# Mutating a minibinder against a Rhizophagus TLDc protein

Let's begin with the surface our binder covers, on a TLDc domain-containing protein from Rhizophagus. It is built mostly of loops and strands, and it is rich in aromatic rings: a tryptophan and several tyrosines, set among small hydrophobic, polar and charged side chains.

Here is the target: MRKLGIFNHIKNVQYHDECPINVKYNSNSNCRQRTYKELYKDLLKSFLNLLEPNSKLNNNPRPRVTKEIKLKVDSKIITSQHAELISKWINKLDITDELKSPYKYKLLFRGSRDGFSIRKFHGTCDGELRTVMIVKVKGSNEILGGYNPIDWTSECKWSITKDSFIFSFNNNRIEDYILSRVSNKNYAISNGCYYGPSFGNGDLVIVDFDGNYNSYSRKGSYEKSIRKTGKYFAVEECEVFQIM

And here is the starting minibinder, 94 residues long: MANKILFLKEVEIDEEKKTVTLIAEDDDGKEVRVTIPKEEIKEHPLFEINKDGEKRYLIIAGGQHIILPEELAEKLLKLGEVPKVIKVKYEEEE

A model of the two together, with the target as the first chain:
Amino acid sequence: MRKLGIFNHIKNVQYHDECPINVKYNSNSNCRQRTYKELYKDLLKSFLNLLEPNSKLNNNPRPRVTKEIKLKVDSKIITSQHAELISKWINKLDITDELKSPYKYKLLFRGSRDGFSIRKFHGTCDGELRTVMIVKVKGSNEILGGYNPIDWTSECKWSITKDSFIFSFNNNRIEDYILSRVSNKNYAISNGCYYGPSFGNGDLVIVDFDGNYNSYSRKGSYEKSIRKTGKYFAVEECEVFQIM
Amino acid sequence: MANKILFLKEVEIDEEKKTVTLIAEDDDGKEVRVTIPKEEIKEHPLFEINKDGEKRYLIIAGGQHIILPEELAEKLLKLGEVPKVIKVKYEEEE
């Protein structure tokens, strides 16, 4: 029973699998027998690497994943690990894939810095491409957000894209994170000078930043609900980053 | 498509089917009818917009942007068909 504690050392190991495109278990569930065997094989391989601690961890992408926390994001809301995950989602990578070229997150707008107003958001962000919007929900551990691969405008129009997504980082537990990609591209980005950064046909609507319970999120044009409730919420903080 | 702004002319409520039909015109004057389940329209607030001293209302529902006159907005609100009115401040872009 005085074993090396090998099983305790693999808790940081993730899937290292180059998922094939167009396989059946792309259907949202990887409970298939083949996936199980692939995961077990990867875990065992990582065990052997941990038993030889010299440079093996540096030759194994998994230690570099933990070192990639050195990516710094000027955010009061999200961590570097959150930013790395968002960057993987932009590239349509799995959580276990390596992000070869880290994006830079340029802060365009922060409510506490620039003023909690819809006009300030539009004045700063309209016309800017490839942005990530992040919202901290007042009185909650919820972090909501979205990726807009195209521009923001102040015209009451939906902008069309098939590459936008919205997300939730709830309770800072990766199993509770929600990614919801656009399903109806014609209702992807919701623009208007009367409200803040918004997505879909009701999917994530940031109405104001002044502490009122007027913002909401309900399933519409995106694959999944990103909240368990359709109740109105207030925004504690909003940040918009341009992805470079 | 979804990017025409509609102007509401009439509201019909079908209590048997539990639907609200918004009878609107597009900017070409063509009639457009938008039928929405009551449970769905109750998820969408009215935005009250004060512009040039005139009150106008906007609902974003049924995949459409729909402008309403005050009387129809009050009808929807009084009948409990919409959850609330959100007053937005129209800021000038001079």

On the target, keep an eye on W158 and its strand neighbours C156 and K157, on the loop carrying Y194 and Y195, and on V207, N214 and Y216. Every structure and every change in binding here comes from computation, with nothing measured. We compare each candidate with the reference, the best design so far, and keep a mutation only if it is predicted to improve binding.

## K51V

Binder K51, on strand 4, has no lasting contact with the target. For a mutation to valine, the model expects binding to fall.

Valine makes no lasting contact either, but the binder moves, separating its A2 from target Y187 and loosening its K84 against target N214. Nothing at position 51 itself explains this.

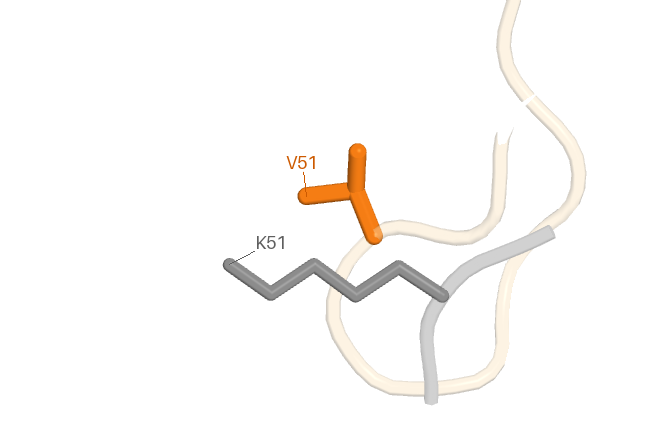
K51V, with the old side chain gray and the new one orange; target residues are blue in close-ups, but none is near enough to draw here. Dashes in these pictures mark polar contacts in a single prediction; the text goes by what most predictions agree on, which may be fewer bonds.

## N3D

Binder N3, in a loop, rests against target K157 and W158 and hydrogen-bonds to the W158 backbone. The N3D variant is predicted to bind less avidly than the reference.

Aspartate keeps only K157, and binder G63 loses its backbone hydrogen bond to target Y187. Asparagine's amide can donate a hydrogen bond where a carboxylate cannot, which may be the difference.

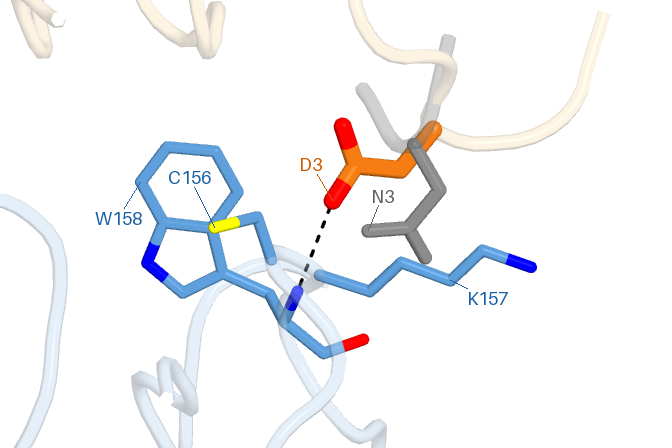
N3D beside target C156, K157 and W158.

## I86A

Over on strand 7, binder I86 lies against target V207 and N214. I86A is expected to leave the binder holding on far less tightly.

Alanine still reaches N214 but misses V207, while binder I5 picks up target C156. I read this as a hydrophobic contact that needs more than a methyl group.

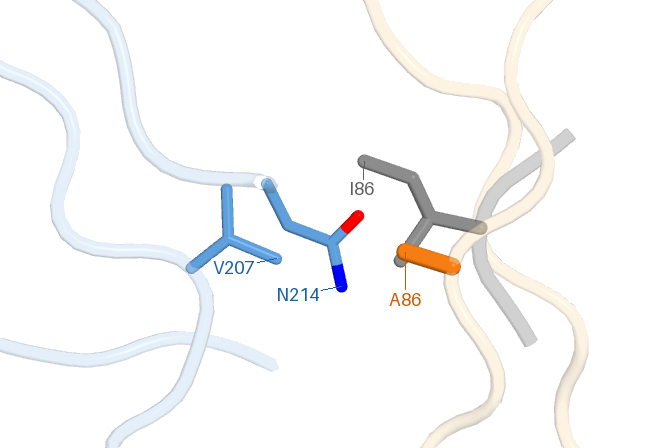
I86A with target V207 and N214.

## P45S

Binder P45 sits in a loop against target Y216. We check serine in silico, and it looks like a large downgrade.

Serine only grazes the tyrosine. The binder resettles, and new contacts, including a salt bridge from its K89 to target D210, apparently cannot compensate. Proline both stiffens a loop and fits well against aromatic rings, and either property could matter.

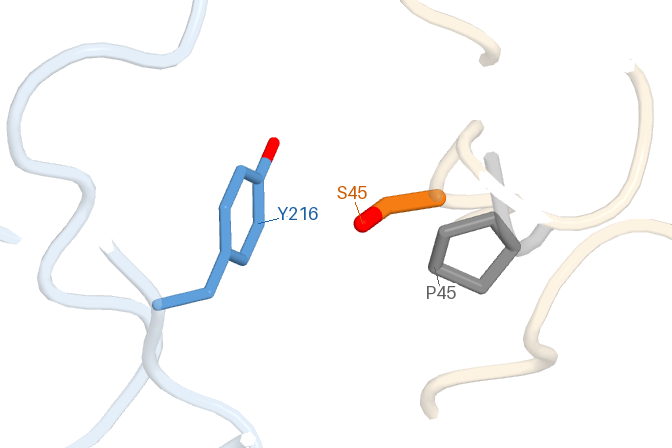
P45S near target Y216, with the old binder laid onto the new pose.

## A2R

Binder A2, a loop residue, touches target Y187. With arginine in its place, the model expects binding to hold.

Arginine hydrogen-bonds to the target backbone at W158 and N186 and contacts I160, N186 and Y187. But the binder moves, and its Y90 leaves target Y194, so gains and losses may cancel. We keep alanine.

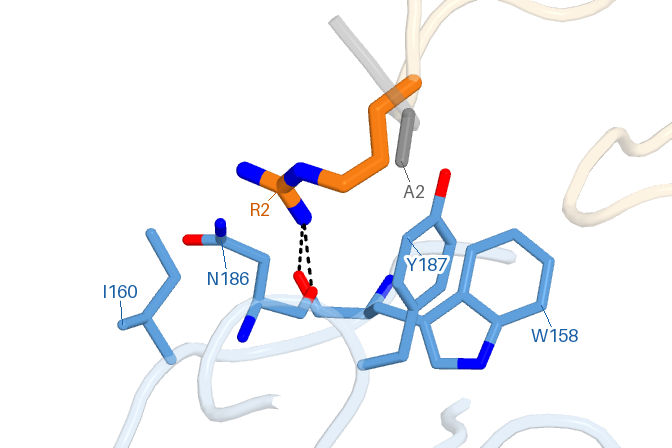
A2R among target W158, I160, N186 and Y187.

## I60S

On strand 5, binder I60 meets two target aromatics, W158 and Y195. The serine variant is expected to bind less avidly than the reference.

Serine just brushes target W158 and N201, and as the binder repositions, its Y90 lets go of target C193 and Y194. A small polar side chain presumably covers those aromatic rings poorly.

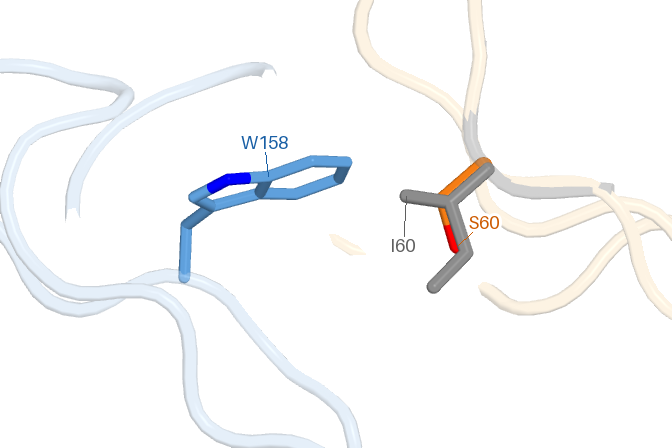
I60S by target W158, with the old binder superimposed on the new pose.

## P45A

Back to binder P45, the partner of target Y216, this time with alanine. The prediction is that P45A leaves the binder less tightly bound.

Alanine holds no consistent target contact, though the backbone of binder K42 gains a hydrogen bond to target Y232. Being nonpolar seems insufficient here, which points toward proline's ring.

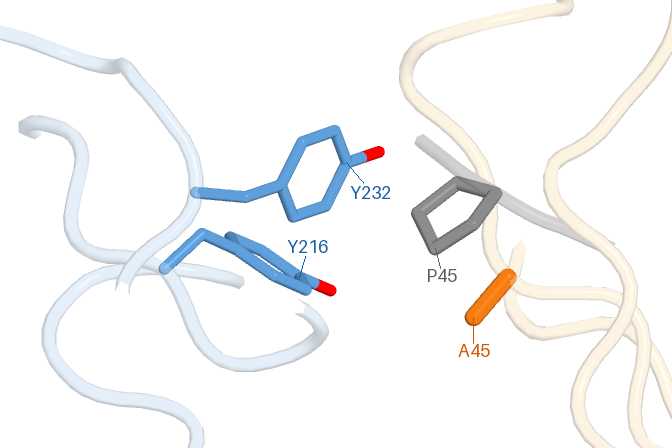
P45A with target Y216 and Y232.

## N3E

Now glutamate replaces binder N3, which touches target K157 and W158 and bonds to the latter's backbone. Checked in silico, this looks like a major step down.

Glutamate touches W158 but loses both K157 and the hydrogen bond, and the displaced binder lifts its A2 off target Y187. Both acids give up the same bond, a plausible shared cause, and neither forms a salt bridge with the nearby lysine.

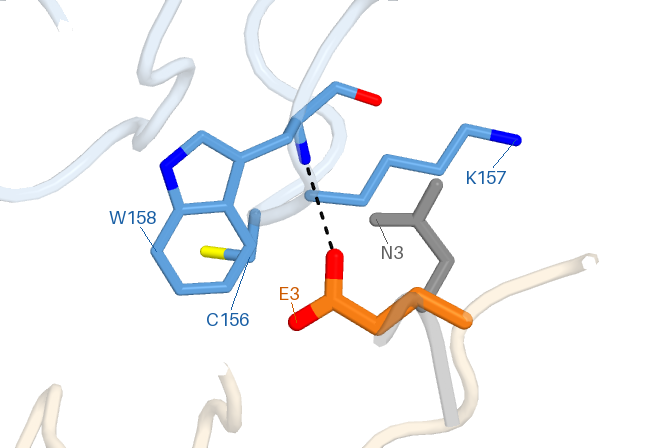
N3E beside target C156, K157 and W158.

## P45D

What about aspartate in place of binder P45, against target Y216? The model expects binding to fall steeply.

This candidate cannot be placed reliably on the target, so we have no contacts to read. Losing the ring while putting a charge against an aromatic surface may be doubly costly.

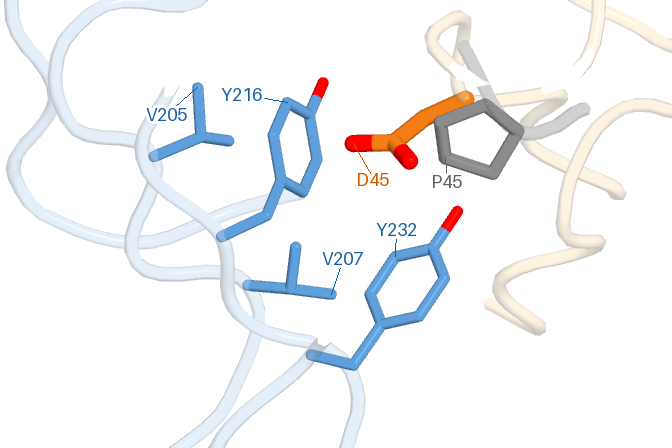
The P45D variant laid onto the earlier design's pose, with target V205, V207, Y216 and Y232.

## Q64W

Binder Q64, on strand 6, only skims target W158. The tryptophan variant is predicted to bind about as well as the reference.

The big ring also just skims W158, so it seems to add little useful surface. Elsewhere, binder E91 gains a hydrogen bond to target S117, and binder Y90 loses target C193. Glutamine stays.

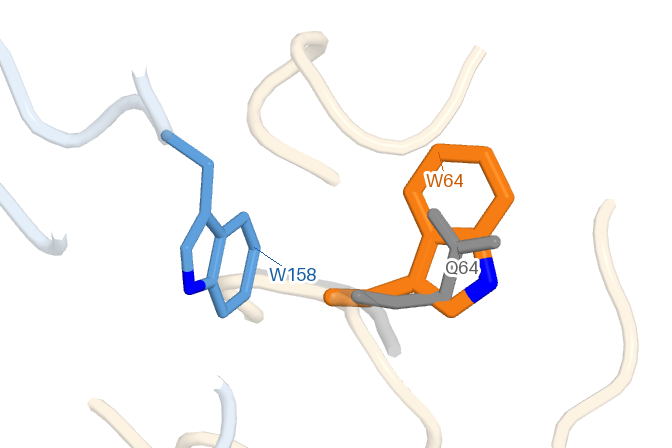
Q64W near target W158.

## E91L

Binder E91, in a loop near the chain's end, hardly reaches target R119. As modelled, leucine leaves the binder bound just as tightly.

Leucine settles against target I118, R119 and C193, and the binder moves, pairing its K89 with target D210. The contacts don't tell us why that brings no gain. Our reference is still the starting design.

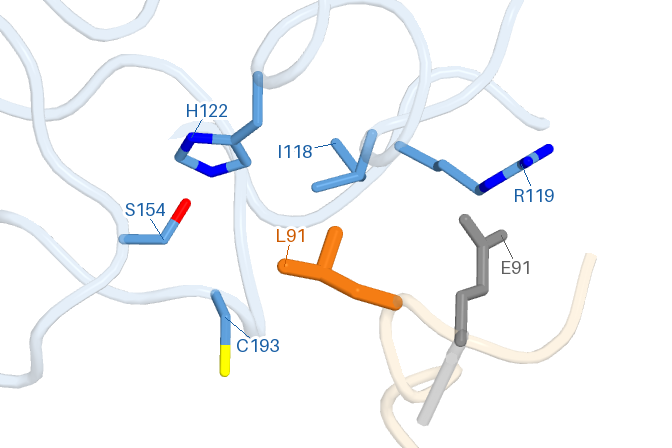
E91L among target I118, R119, H122, S154 and C193.

## F47L

Binder F47, on strand 4, leans on target V207. We check leucine in silico, and it looks like a severe downgrade.

Yet leucine keeps V207 and adds target Y195. Other gains include a salt bridge from binder E43 to target R218, while binder K84 loosens against target N214. Perhaps the flat ring fits this arrangement better, but the contacts don't account for so large a drop.

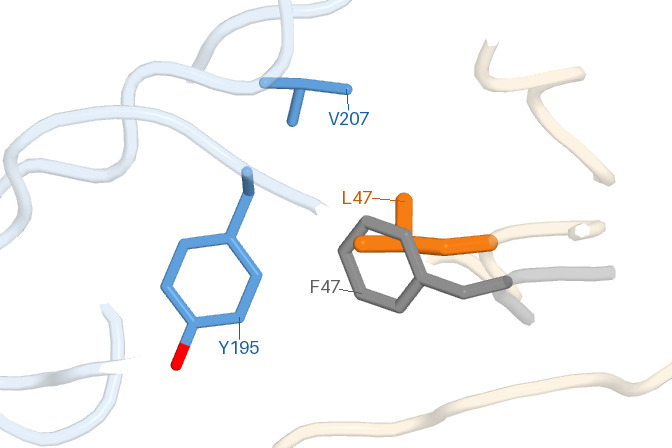
F47L with target Y195 and V207.

## Q64Y

We return to binder Q64, at the fringe of target W158, with tyrosine. For Q64Y, the model expects binding to rise, and this candidate becomes the reference.

Tyrosine, too, only brushes W158. The binder changes its seating, and its Y90 loses target C193. Since tryptophan made no difference, an aromatic ring alone is no explanation; the benefit may be indirect, through the new seating.

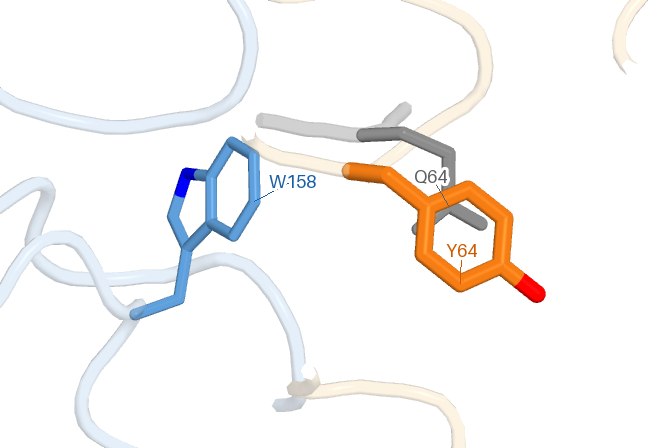
Q64Y near target W158, with the old binder laid onto the new pose.

## F47L on the Q64Y background

With Y64 in place, binder F47 still leans on target V207, and again it becomes leucine. This variant is predicted to bind more avidly than the reference, so we carry both mutations forward.

Leucine sits only lightly against target Y194, Y195 and V207, but the binder rearranges. Its D27 forms a salt bridge with target K157, its H44 hydrogen-bonds to target Y216, and its H65 meets target Y195. In exchange, binder N3 gives up target K157 and the W158 backbone bond, and binder V88 leaves target Y194.

Notice that only position 64 separates the two F47L candidates. Plausibly, the smaller side chain permits a fit that is favorable with tyrosine there, but not with glutamine.

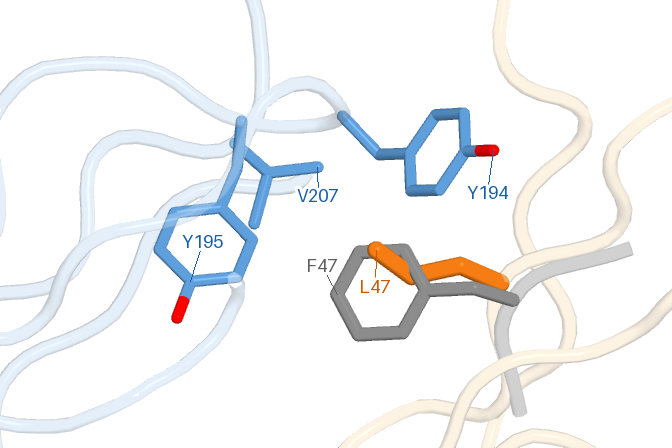
F47L with target Y194, Y195 and V207.

## K51V on the F47L and Q64Y background

Binder K51 still has no persistent target contact. Valine is now expected to leave the binder holding just as tightly as the reference, so lysine stays.

Valine grazes target Y194, and the salt bridge from binder D27 to target K157 disappears. The earlier penalty is gone, perhaps because the binder sits differently.

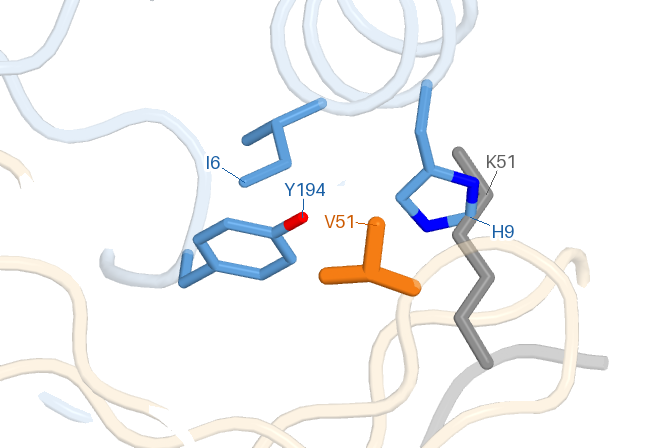
K51V with target I6, H9 and Y194, the old binder superimposed on the new pose.

## F47L with Q64Y, and what this target wants

The best design overall carries F47L and Q64Y. It is predicted to bind better than the start, with a confidently modelled interface.

Its sequence is: MANKILFLKEVEIDEEKKTVTLIAEDDDGKEVRVTIPKEEIKEHPLLEINKDGEKRYLIIAGGYHIILPEELAEKLLKLGEVPKVIKVKYEEEE

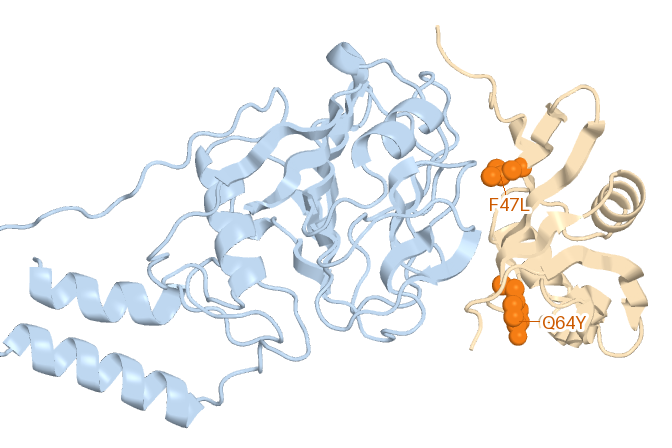
The whole final complex, with the target pale blue, the binder pale orange and the side chains changed by F47L and Q64Y as orange spheres.

So what do the predictions favor? First, nonpolar side chains that cover the target's rings and hydrophobic patches: binder P45 on target Y216, I60 on target W158, and I86 on target V207. In the final model, binder I49, L58, H65 and Y90 also line the target's Y194 and Y195 loop, while binder H44, H65 and K84 supply hydrogen bonds, though none of those positions is tested by mutation.

Second, they favor tyrosine at binder position 64, and leucine at 47 alongside it. With glutamine at 64, they strongly prefer phenylalanine at 47, so judge a mutation in the background where you will use it.

They argue against shrinking binder I60 or I86, and against serine, alanine or aspartate at 45. In the starting arrangement, they also prefer asparagine at 3 to either acid. And as A2R and E91L show, extra contacts alone need not improve predicted binding.